Side-chain replacements in a nanobody against a DUF4219 domain-containing protein

The target is a DUF4219 domain-containing protein from Mesangiospermae: MTSKASLNALAPSVFDGINYQVWDVCMEAYLDASDLWEVVSEEYEVPPLSNNPTMAQIKLHNEMRQRKSKAKASLFAVVSSTIFTRIITLKTANEIWNFLKKEYEGNE

The starting nanobody, numbered sequentially like the target, is: QVQLVESGGALVQPGGSLRLSCAASGFTSRSGIMRWYRQAPGKEREWVAGIYRYKNAASYEDSVEGRFTISRDDARNTVYLQMNSLKPEDTAVYYCTKKKPGGPPGEEGRYWGQGTQVTVSS

The predicted pose of the binder on its target:
């Protein structure tokens, strides 16, 4: 996918299960800067389309669905292979975020 | 300290209109969905409307769609609920809420205001 070097400099290091507190802070900042923290921090549901949606409503709906997928992909991209196998079956970015917090928050 | 303060609740006649406000303070980030809930006497709190940060997308519970409009003024850190064509069934205490980052499911995982009373009565 297309990305610029300046955007890559904002991404945190890959999380390998060590120093969760540092990764958490950096990843939250990265997601907020990418306008994705809303999707990760909450049980994010895309509003359903009305019965006769306008083209603008369809576009917004599709954009919100894409943001949900992008947030999940962003989390997959910043975890080690070992952690990836533990989260691969989780359905949403919010579920992944909550899992990582629950499993690793105490690893200081 | 995080605070949510609702205002604008009043006694109105059926068919009337009100605009509720929810002033937010103490947040370090504006991320997250802001929602309105309501609680009628003797009933559980129920979701009414939500507004997303992304393009101010909005969603509504079926019984209020077309009558209520949620909006946001980021400069004032305030969320509004414009309520039109009010019915006696809309009588409730109205709360605004926001999810605590990383908080548990349910009511303990959200910040809540103290609520504002809306009464629709002839």
């Amino acid at each position: 996918m297309t990305s610029k070097a300046s955007l890559n400099a904002l991404a945190p290091s890959v999380f390998d299960g060590i120093n969760y507190q540092v990764w958490d802070v950096c990843m939250e900042a990265y997601l907020d800067a990418s306008d994705l923290w809303e999707v990760v921090s909450e049980e994010y549901e895309v509003p359903p389309l009305s019965n006769n949606p306008t083209m603008a409503q369809i576009k917004l709906h599709n954009e919100m669905r894409q943001r949900k997928s992008k947030a999940k992909a962003s989390l997959f991209a910043v975890v080690s292979s070992t952690i990836f196998t533990r989260i691969i079956t989780l359905k949403t970015a919010n579920e992944i975020w909550n899992f990582l917090k629950k499993e690793y928050e105490g690893n200081e | 300290q995080v605070q949510l303060v609702e205002s604008g609740g009043a006694l109105v006649q059926p068919g009337g209109s009100l605009r509720l406000s929810c002033a937010a303070s103490g947040f370090t980030s504006r991320s997250g969905i802001m929602r309105w809930y309501r609680q009628a006497p003797g009933k559980e709190r129920e979701w009414v409307a939500g507004i997303y940060r992304y393009k101010n997308a909005a969603s509504y519970e079926d019984s209020v769609e077309g009558r209520f409009t949620i909006s946001r003024d980021d400069a004032r850190n305030t969320v509004y609920l414009q309520m039109n064509s009010l019915k006696p069934e809309d009588t409730a205490v109205y709360y605004c809420t926001k999810k605590k980052p990383g908080g548990p499911p349910g009511e303990e995982g959200r910040y809540w205001g103290q609520g504002t009373q809306v009464t629709v009565s002839s």

All structures and binding outcomes here are computed predictions, not measurements.

The first step changes the binder's glycine 32 to histidine and arginine 35 to serine. Gly32 grazes the target's Glu38 and Glu42, and Arg35 forms a salt bridge with Glu42. With these replacements installed, the nanobody is predicted to be an inferior binder, so the starting design stays. Ser35 has no lasting contact, and although the binder's Ile33 and Lys99 gain contacts with target Tyr44 and Glu43, these may not make up for the arginine.

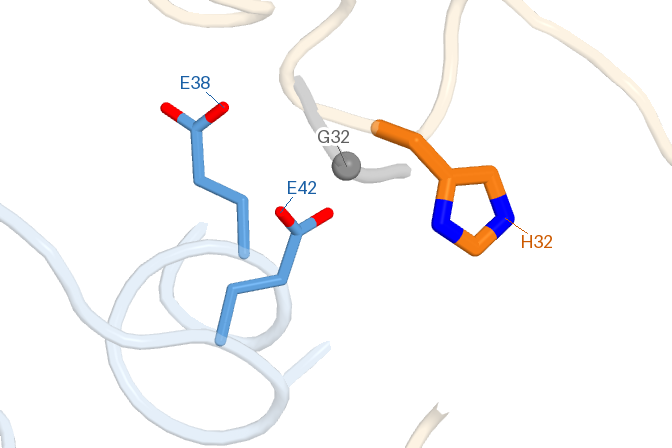
Glycine 32 to histidine is shown near target Glu38 and Glu42, with the old side chain gray, the new one orange and target residues blue. In every panel, a dashed line is a polar contact in that particular model; a bond that most other predictions lack is treated as absent in the text.

The next step changes serine 29 to arginine, isoleucine 33 to tyrosine, arginine 53 to glycine and lysine 99 to leucine. Ile33 and Lys99 rest against target Glu42, while Arg53 pairs with target Asp32, which Ser29 brushes. If these replacements are made, the binder is expected to bind worse, and they are dropped. No reliable pose emerges to show which is responsible.

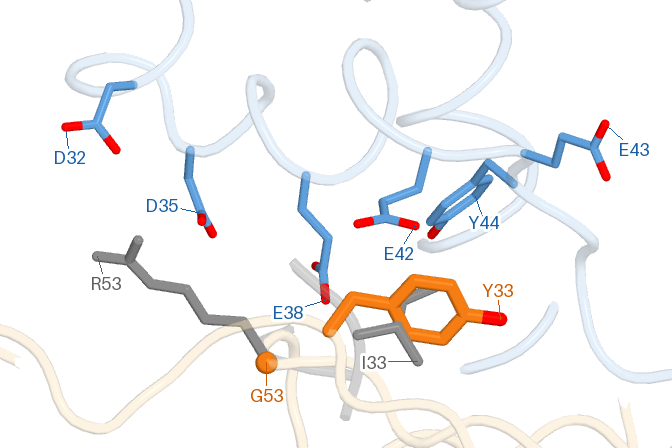
Isoleucine 33 to tyrosine and arginine 53 to glycine appear with target Asp32, Glu38 and Glu42.

Now come tyrosine 54 to valine, proline 101 to lysine and glycine 102 to alanine. Tyr54, in the CDR2 loop, lies against target Leu60, Met64 and Arg67 and hydrogen-bonds to Glu63, while the other two hardly reach the target. The predicted consequence is that binding worsens, so the starting design stays. The pose is uncertain, but valine is probably too short to cover the same surface.

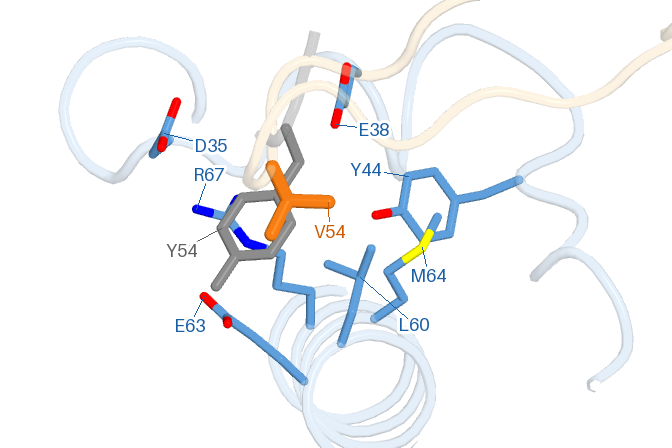
Tyrosine 54 to valine is shown among target Leu60, Glu63, Met64 and Arg67.

Another step changes glycine 32 to leucine and arginine 35 to leucine, at the two CDR1 positions that respectively graze and pair with target Glu42. The binder bearing them is predicted to engage the target far less tightly than the best design so far, and is set aside. It cannot be placed reliably. Losing a positive charge beside acidic residues is a plausible cause, though Leu32 may contribute.

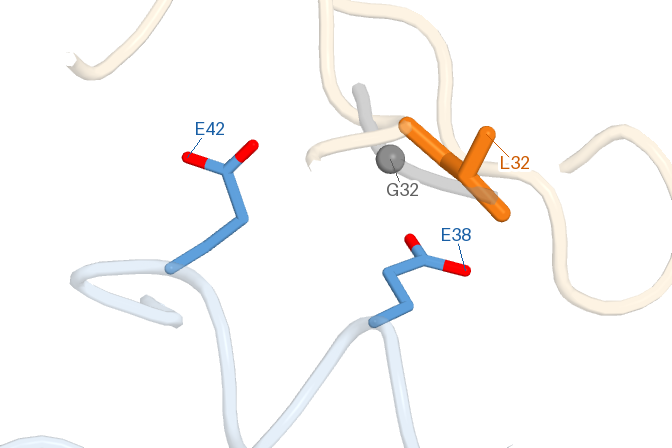
Glycine 32 to leucine appears beside target Glu38 and Glu42.

Next are serine 31 to glycine, arginine 35 to aspartate, tyrosine 52 to isoleucine and arginine 53 to glycine. Ser31 hydrogen-bonds to target Trp37, both arginines form salt bridges, and Tyr52 nestles among target Glu38, Tyr44, Pro47 and Met64. This variant is expected to be far less able to bind, and is discarded. Its contacts are uncertain, but Asp35 could repel target Glu42, and isoleucine may fill the tyrosine's space poorly.

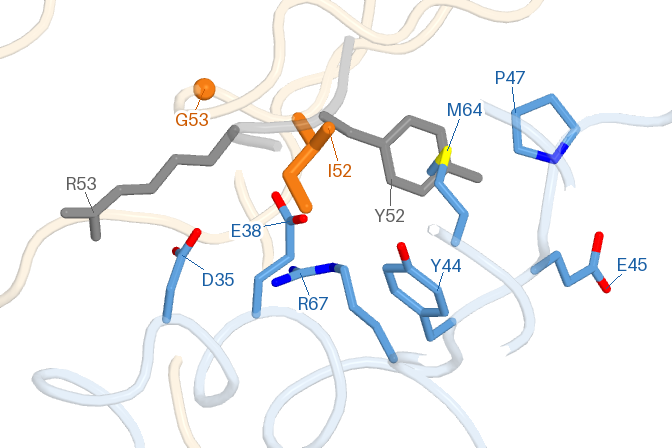
Tyrosine 52 to isoleucine and arginine 53 to glycine are laid onto the earlier pose, near target Glu38, Tyr44, Pro47 and Met64.

The following step changes serine 29 to tryptophan and arginine 53 to tyrosine. Both original residues meet target Asp32, the serine lightly and the arginine through a salt bridge. The prediction flags a possible large affinity loss, so neither replacement is kept. No dependable pose is found, though two bulky rings may be hard to accommodate here.

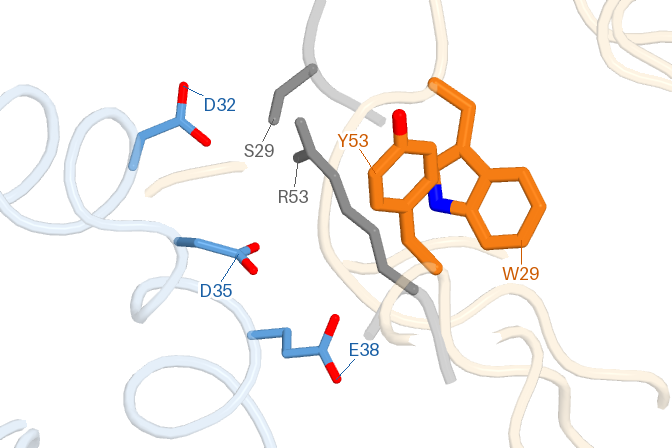
Arginine 53 to tyrosine and serine 29 to tryptophan appear with target Asp32, Asp35 and Glu38.

Consider now glycine 32 to methionine, tyrosine 52 to proline and arginine 53 to lysine. All three original residues touch target Glu38, Gly32 only faintly, and Tyr52 also hydrogen-bonds to the backbone of target Glu45. With these installed, the binder is predicted to prove far inferior, and the starting design remains. The pose is unresolved, but proline removes the aromatic ring and may distort CDR2.

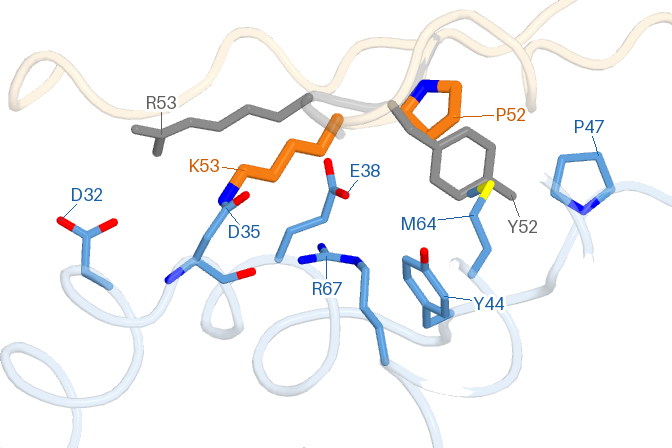
Arginine 53 to lysine and tyrosine 52 to proline are laid onto the earlier pose, near target Asp32, Glu38 and Tyr44.

A step within CDR2 changes tyrosine 52 to histidine, arginine 53 to lysine, tyrosine 54 to arginine and alanine 58 to phenylalanine. On the target, both tyrosines touch Met64, Arg53 pairs with Asp32, and Ala58 skims Pro47. If these replacements are made, the binder is expected to bind far worse, so they are dropped. There is no trustworthy pose, but losing both tyrosines probably costs much of the loop's packing.

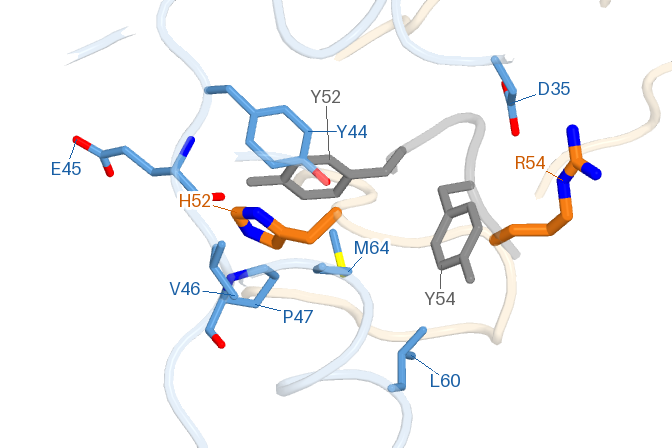
Tyrosine 54 to arginine and tyrosine 52 to histidine are laid onto the earlier pose, near target Tyr44, Pro47, Leu60 and Met64.

The next pair is glycine 32 to arginine and serine 59 to phenylalanine. Gly32 grazes target Glu38 and Glu42, and Ser59 rests on target Pro47. The computed consequence is that binding improves, and this becomes the best design so far. Phe59 covers target Val46, Pro47 and Met64, whereas Arg32 only brushes target Trp37. The binder's Lys99 gains a hydrogen bond to the backbone of target Glu43, and Ile33 loses its backbone bond to target Glu42. A ring on a hydrophobic patch is the likeliest explanation, although neither replacement is tested alone.

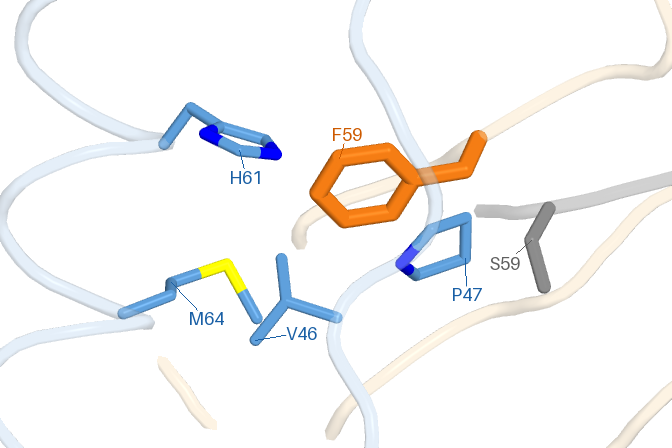
Serine 59 to phenylalanine is shown with target Val46, Pro47, His61 and Met64.

On this new background come arginine 30 to glycine, tyrosine 54 to leucine and lysine 99 to aspartate. Arg30 just reaches target Asp32, Tyr54 lies along the target helix carrying Glu63, and Lys99 contacts target Glu42 and Glu43. The binder bearing these is predicted to engage far less tightly than the best design so far, and is set aside. Its placement is uncertain. Leucine cannot reproduce the tyrosine's side-chain hydrogen bond, and aspartate may be repelled by the glutamates.

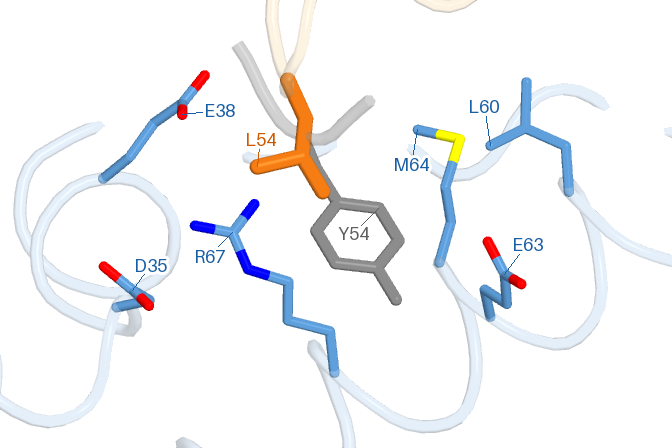
Tyrosine 54 to leucine appears among target Leu60, Glu63, Met64 and Arg67.

Another step changes isoleucine 33 to tyrosine, arginine 35 to asparagine, tyrosine 52 to arginine and lysine 99 to histidine. Ile33, Arg35 and Lys99 converge on target Glu42, while Tyr52 sits against target Tyr44 and Pro47. The variant is expected to be far less able to bind, and is not kept. Without a reliable pose, one can only suspect that too many neighboring contacts are disturbed together.

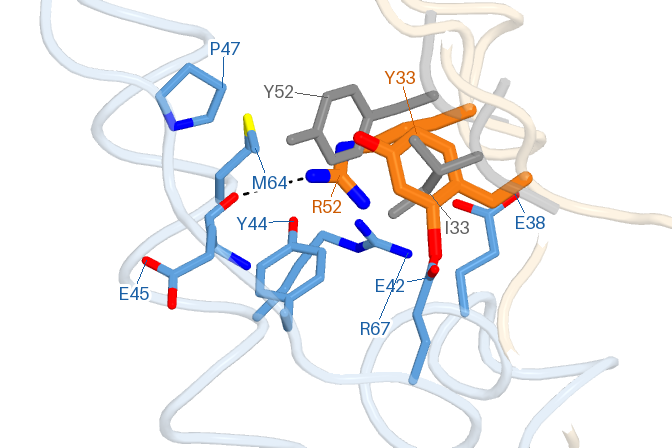
Tyrosine 52 to arginine and isoleucine 33 to tyrosine appear with target Glu38, Glu42, Tyr44 and Pro47.

Next come serine 29 to tyrosine, arginine 53 to lysine and lysine 99 to tyrosine. Ser29 now has no stable contact, Arg53 forms salt bridges with target Asp32 and Asp35, and Lys99 meets target Glu42 and Glu43. The prediction flags a possible affinity gain, and all three are carried forward. Tyr99 lies against target Ser41, Glu42 and Glu43 and hydrogen-bonds to Asn94 and Asn98. Lys53 keeps only the backbone bond to target Glu38, and Tyr29 has no steady partner.

CDR1 adjusts too: Ser31 and the Arg32 backbone bond to target Glu42, while Arg35 trades its salt bridge for a bond to the backbone of target Glu43. The reach of Tyr99 plausibly drives the gain, though it is not isolated. Since Lys53 is tolerated here, the earlier variants containing it probably suffer from their other replacements.

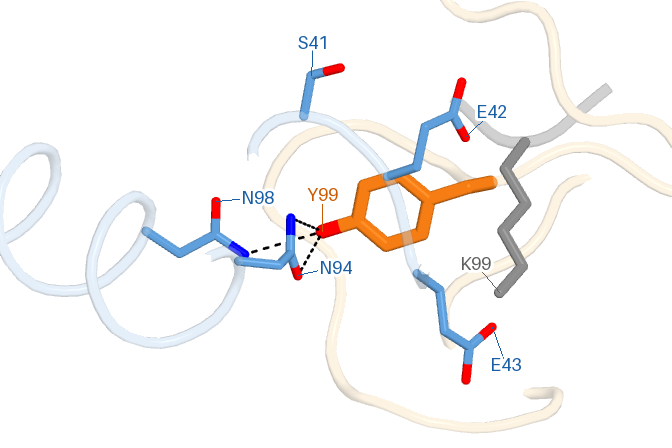
Lysine 99 to tyrosine is shown with target Ser41, Glu42, Glu43, Asn94 and Asn98.

The following step changes isoleucine 33 to glycine, tyrosine 54 to phenylalanine, phenylalanine 59 to serine and proline 104 to glycine. On the target, Ile33 touches Glu38 and Glu42, Tyr54 bonds to Glu63, and Phe59 covers Pro47 and Met64; the binder's Pro104 has no lasting contact. With these installed, the binder is predicted to prove far inferior, so none is kept. The pose is unresolved, but lost packing, a missing hydroxyl and looser loops could all contribute.

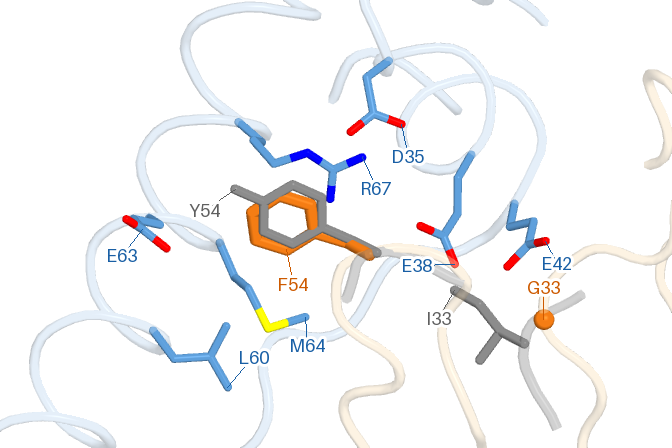
Tyrosine 54 to phenylalanine and isoleucine 33 to glycine appear with target Glu38, Glu42, Glu63 and Met64.

A step in CDR3 changes glycine 103 to serine, proline 105 to histidine, glutamate 107 to proline and glutamate 108 to glycine. Gly103 grazes target Asn98, Pro105 grazes target Glu43 and Glu95, and neither binder glutamate has a steady partner. If these replacements are made, the binder is expected to bind better, and it becomes the best design so far. His105 rests against target Glu43 and Asn94 and hydrogen-bonds to the latter, while the other three make little or no contact. The gain may come from this new contact, from removing negative charge near an acidic target, or both.

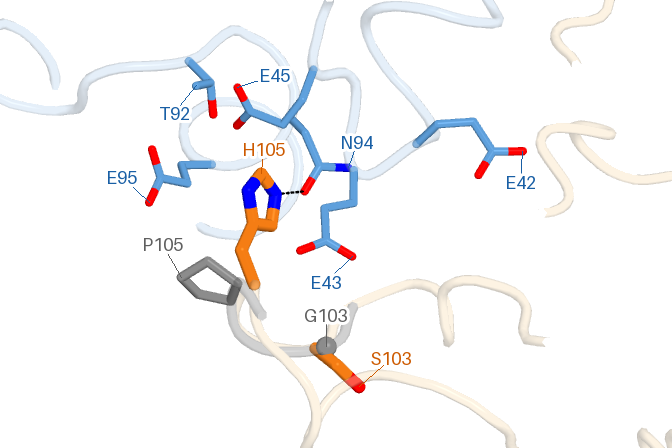
Proline 105 to histidine and glycine 103 to serine appear with target Glu43, Asn94 and Glu95.

Now come lysine 98 to tyrosine and arginine 110 to asparagine. The binder's Lys98 has no stable target contact, while Arg110 forms a salt bridge with target Glu43. The predicted consequence is that binding worsens greatly, and the pair is dropped. Neither new residue holds the target. The binder's Tyr99 loses target Asn94, and Arg35 shifts from target Glu43 back to Glu42. Arg110 may therefore anchor this network, although Lys98 could matter through charge or loop shape.

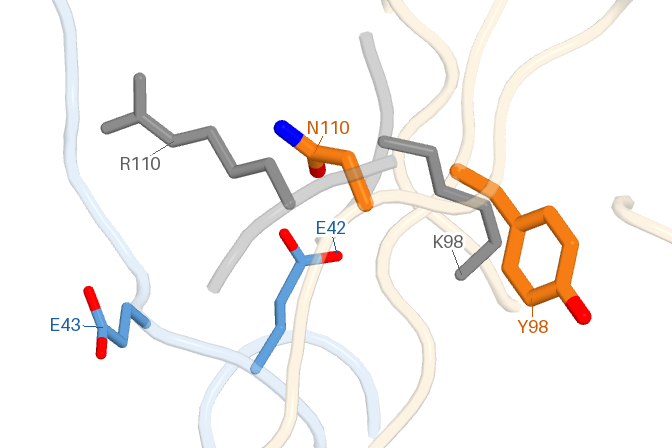
Arginine 110 to asparagine and lysine 98 to tyrosine are shown with target Glu42 and Glu43.

Another step changes tyrosine 52 to phenylalanine, tyrosine 54 to tryptophan, alanine 57 to leucine and glycine 106 to asparagine. On the target, the tyrosines bond to the Glu45 backbone and to Glu63, Ala57 fits against Leu60 and Met64, and the backbone of Gly106 bonds to Glu43. The binder bearing these is predicted to engage far less tightly than the best design so far, and is discarded. No reliable pose results, but lost hydroxyls and crowding are reasonable suspects.

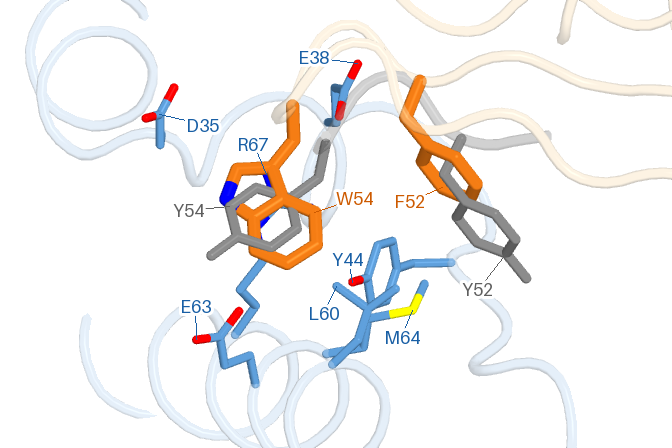
Tyrosine 54 to tryptophan and tyrosine 52 to phenylalanine appear with target Tyr44, Leu60, Glu63 and Met64.

The best design overall carries Tyr29, Arg32, Lys53, Phe59, Tyr99, Ser103, His105, Pro107 and Gly108. It has a confidently modelled interface and is predicted to bind far better than the start.

Its sequence is: QVQLVESGGALVQPGGSLRLSCAASGFTYRSRIMRWYRQAPGKEREWVAGIYKYKNAAFYEDSVEGRFTISRDDARNTVYLQMNSLKPEDTAVYYCTKYKPGSPHGPGGRYWGQGTQVTVSS

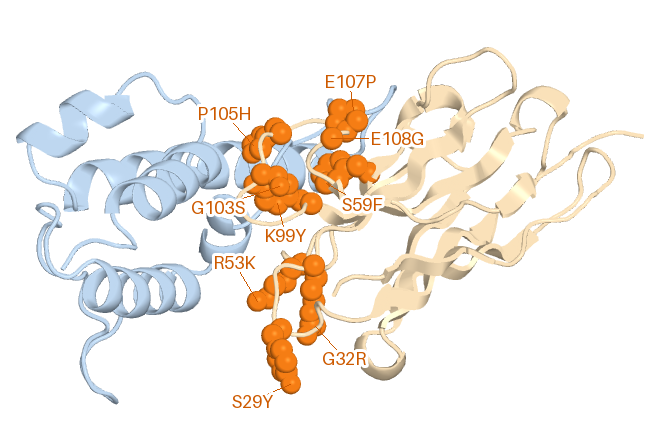
The whole complex shows the target in pale blue and the binder in pale orange, with side chains that differ from the start as orange spheres.

The predictions favor a binder that lays aromatic CDR2 side chains over the target's Tyr44, Pro47, Leu60 and Met64. That means tyrosines at binder positions 52 and 54, which both pack and hydrogen-bond, a phenylalanine at 59, and probably a small residue at 57. Along target Glu38, Glu42 and Glu43, they favor packing from Ile33, positive charge from Arg35 and Arg110, and backbone bonds from positions 32, 53 and 106. Rings that can hydrogen-bond, Tyr99 and His105, extend the interface to target Asn94 and, for the tyrosine, Asn98.

The predictions disfavor replacing the binder's Tyr52, Tyr54, Ile33, Arg35 or Arg110, or placing acidic side chains opposite the target's glutamates. Because every step combines replacements, these preferences for individual positions remain inferences.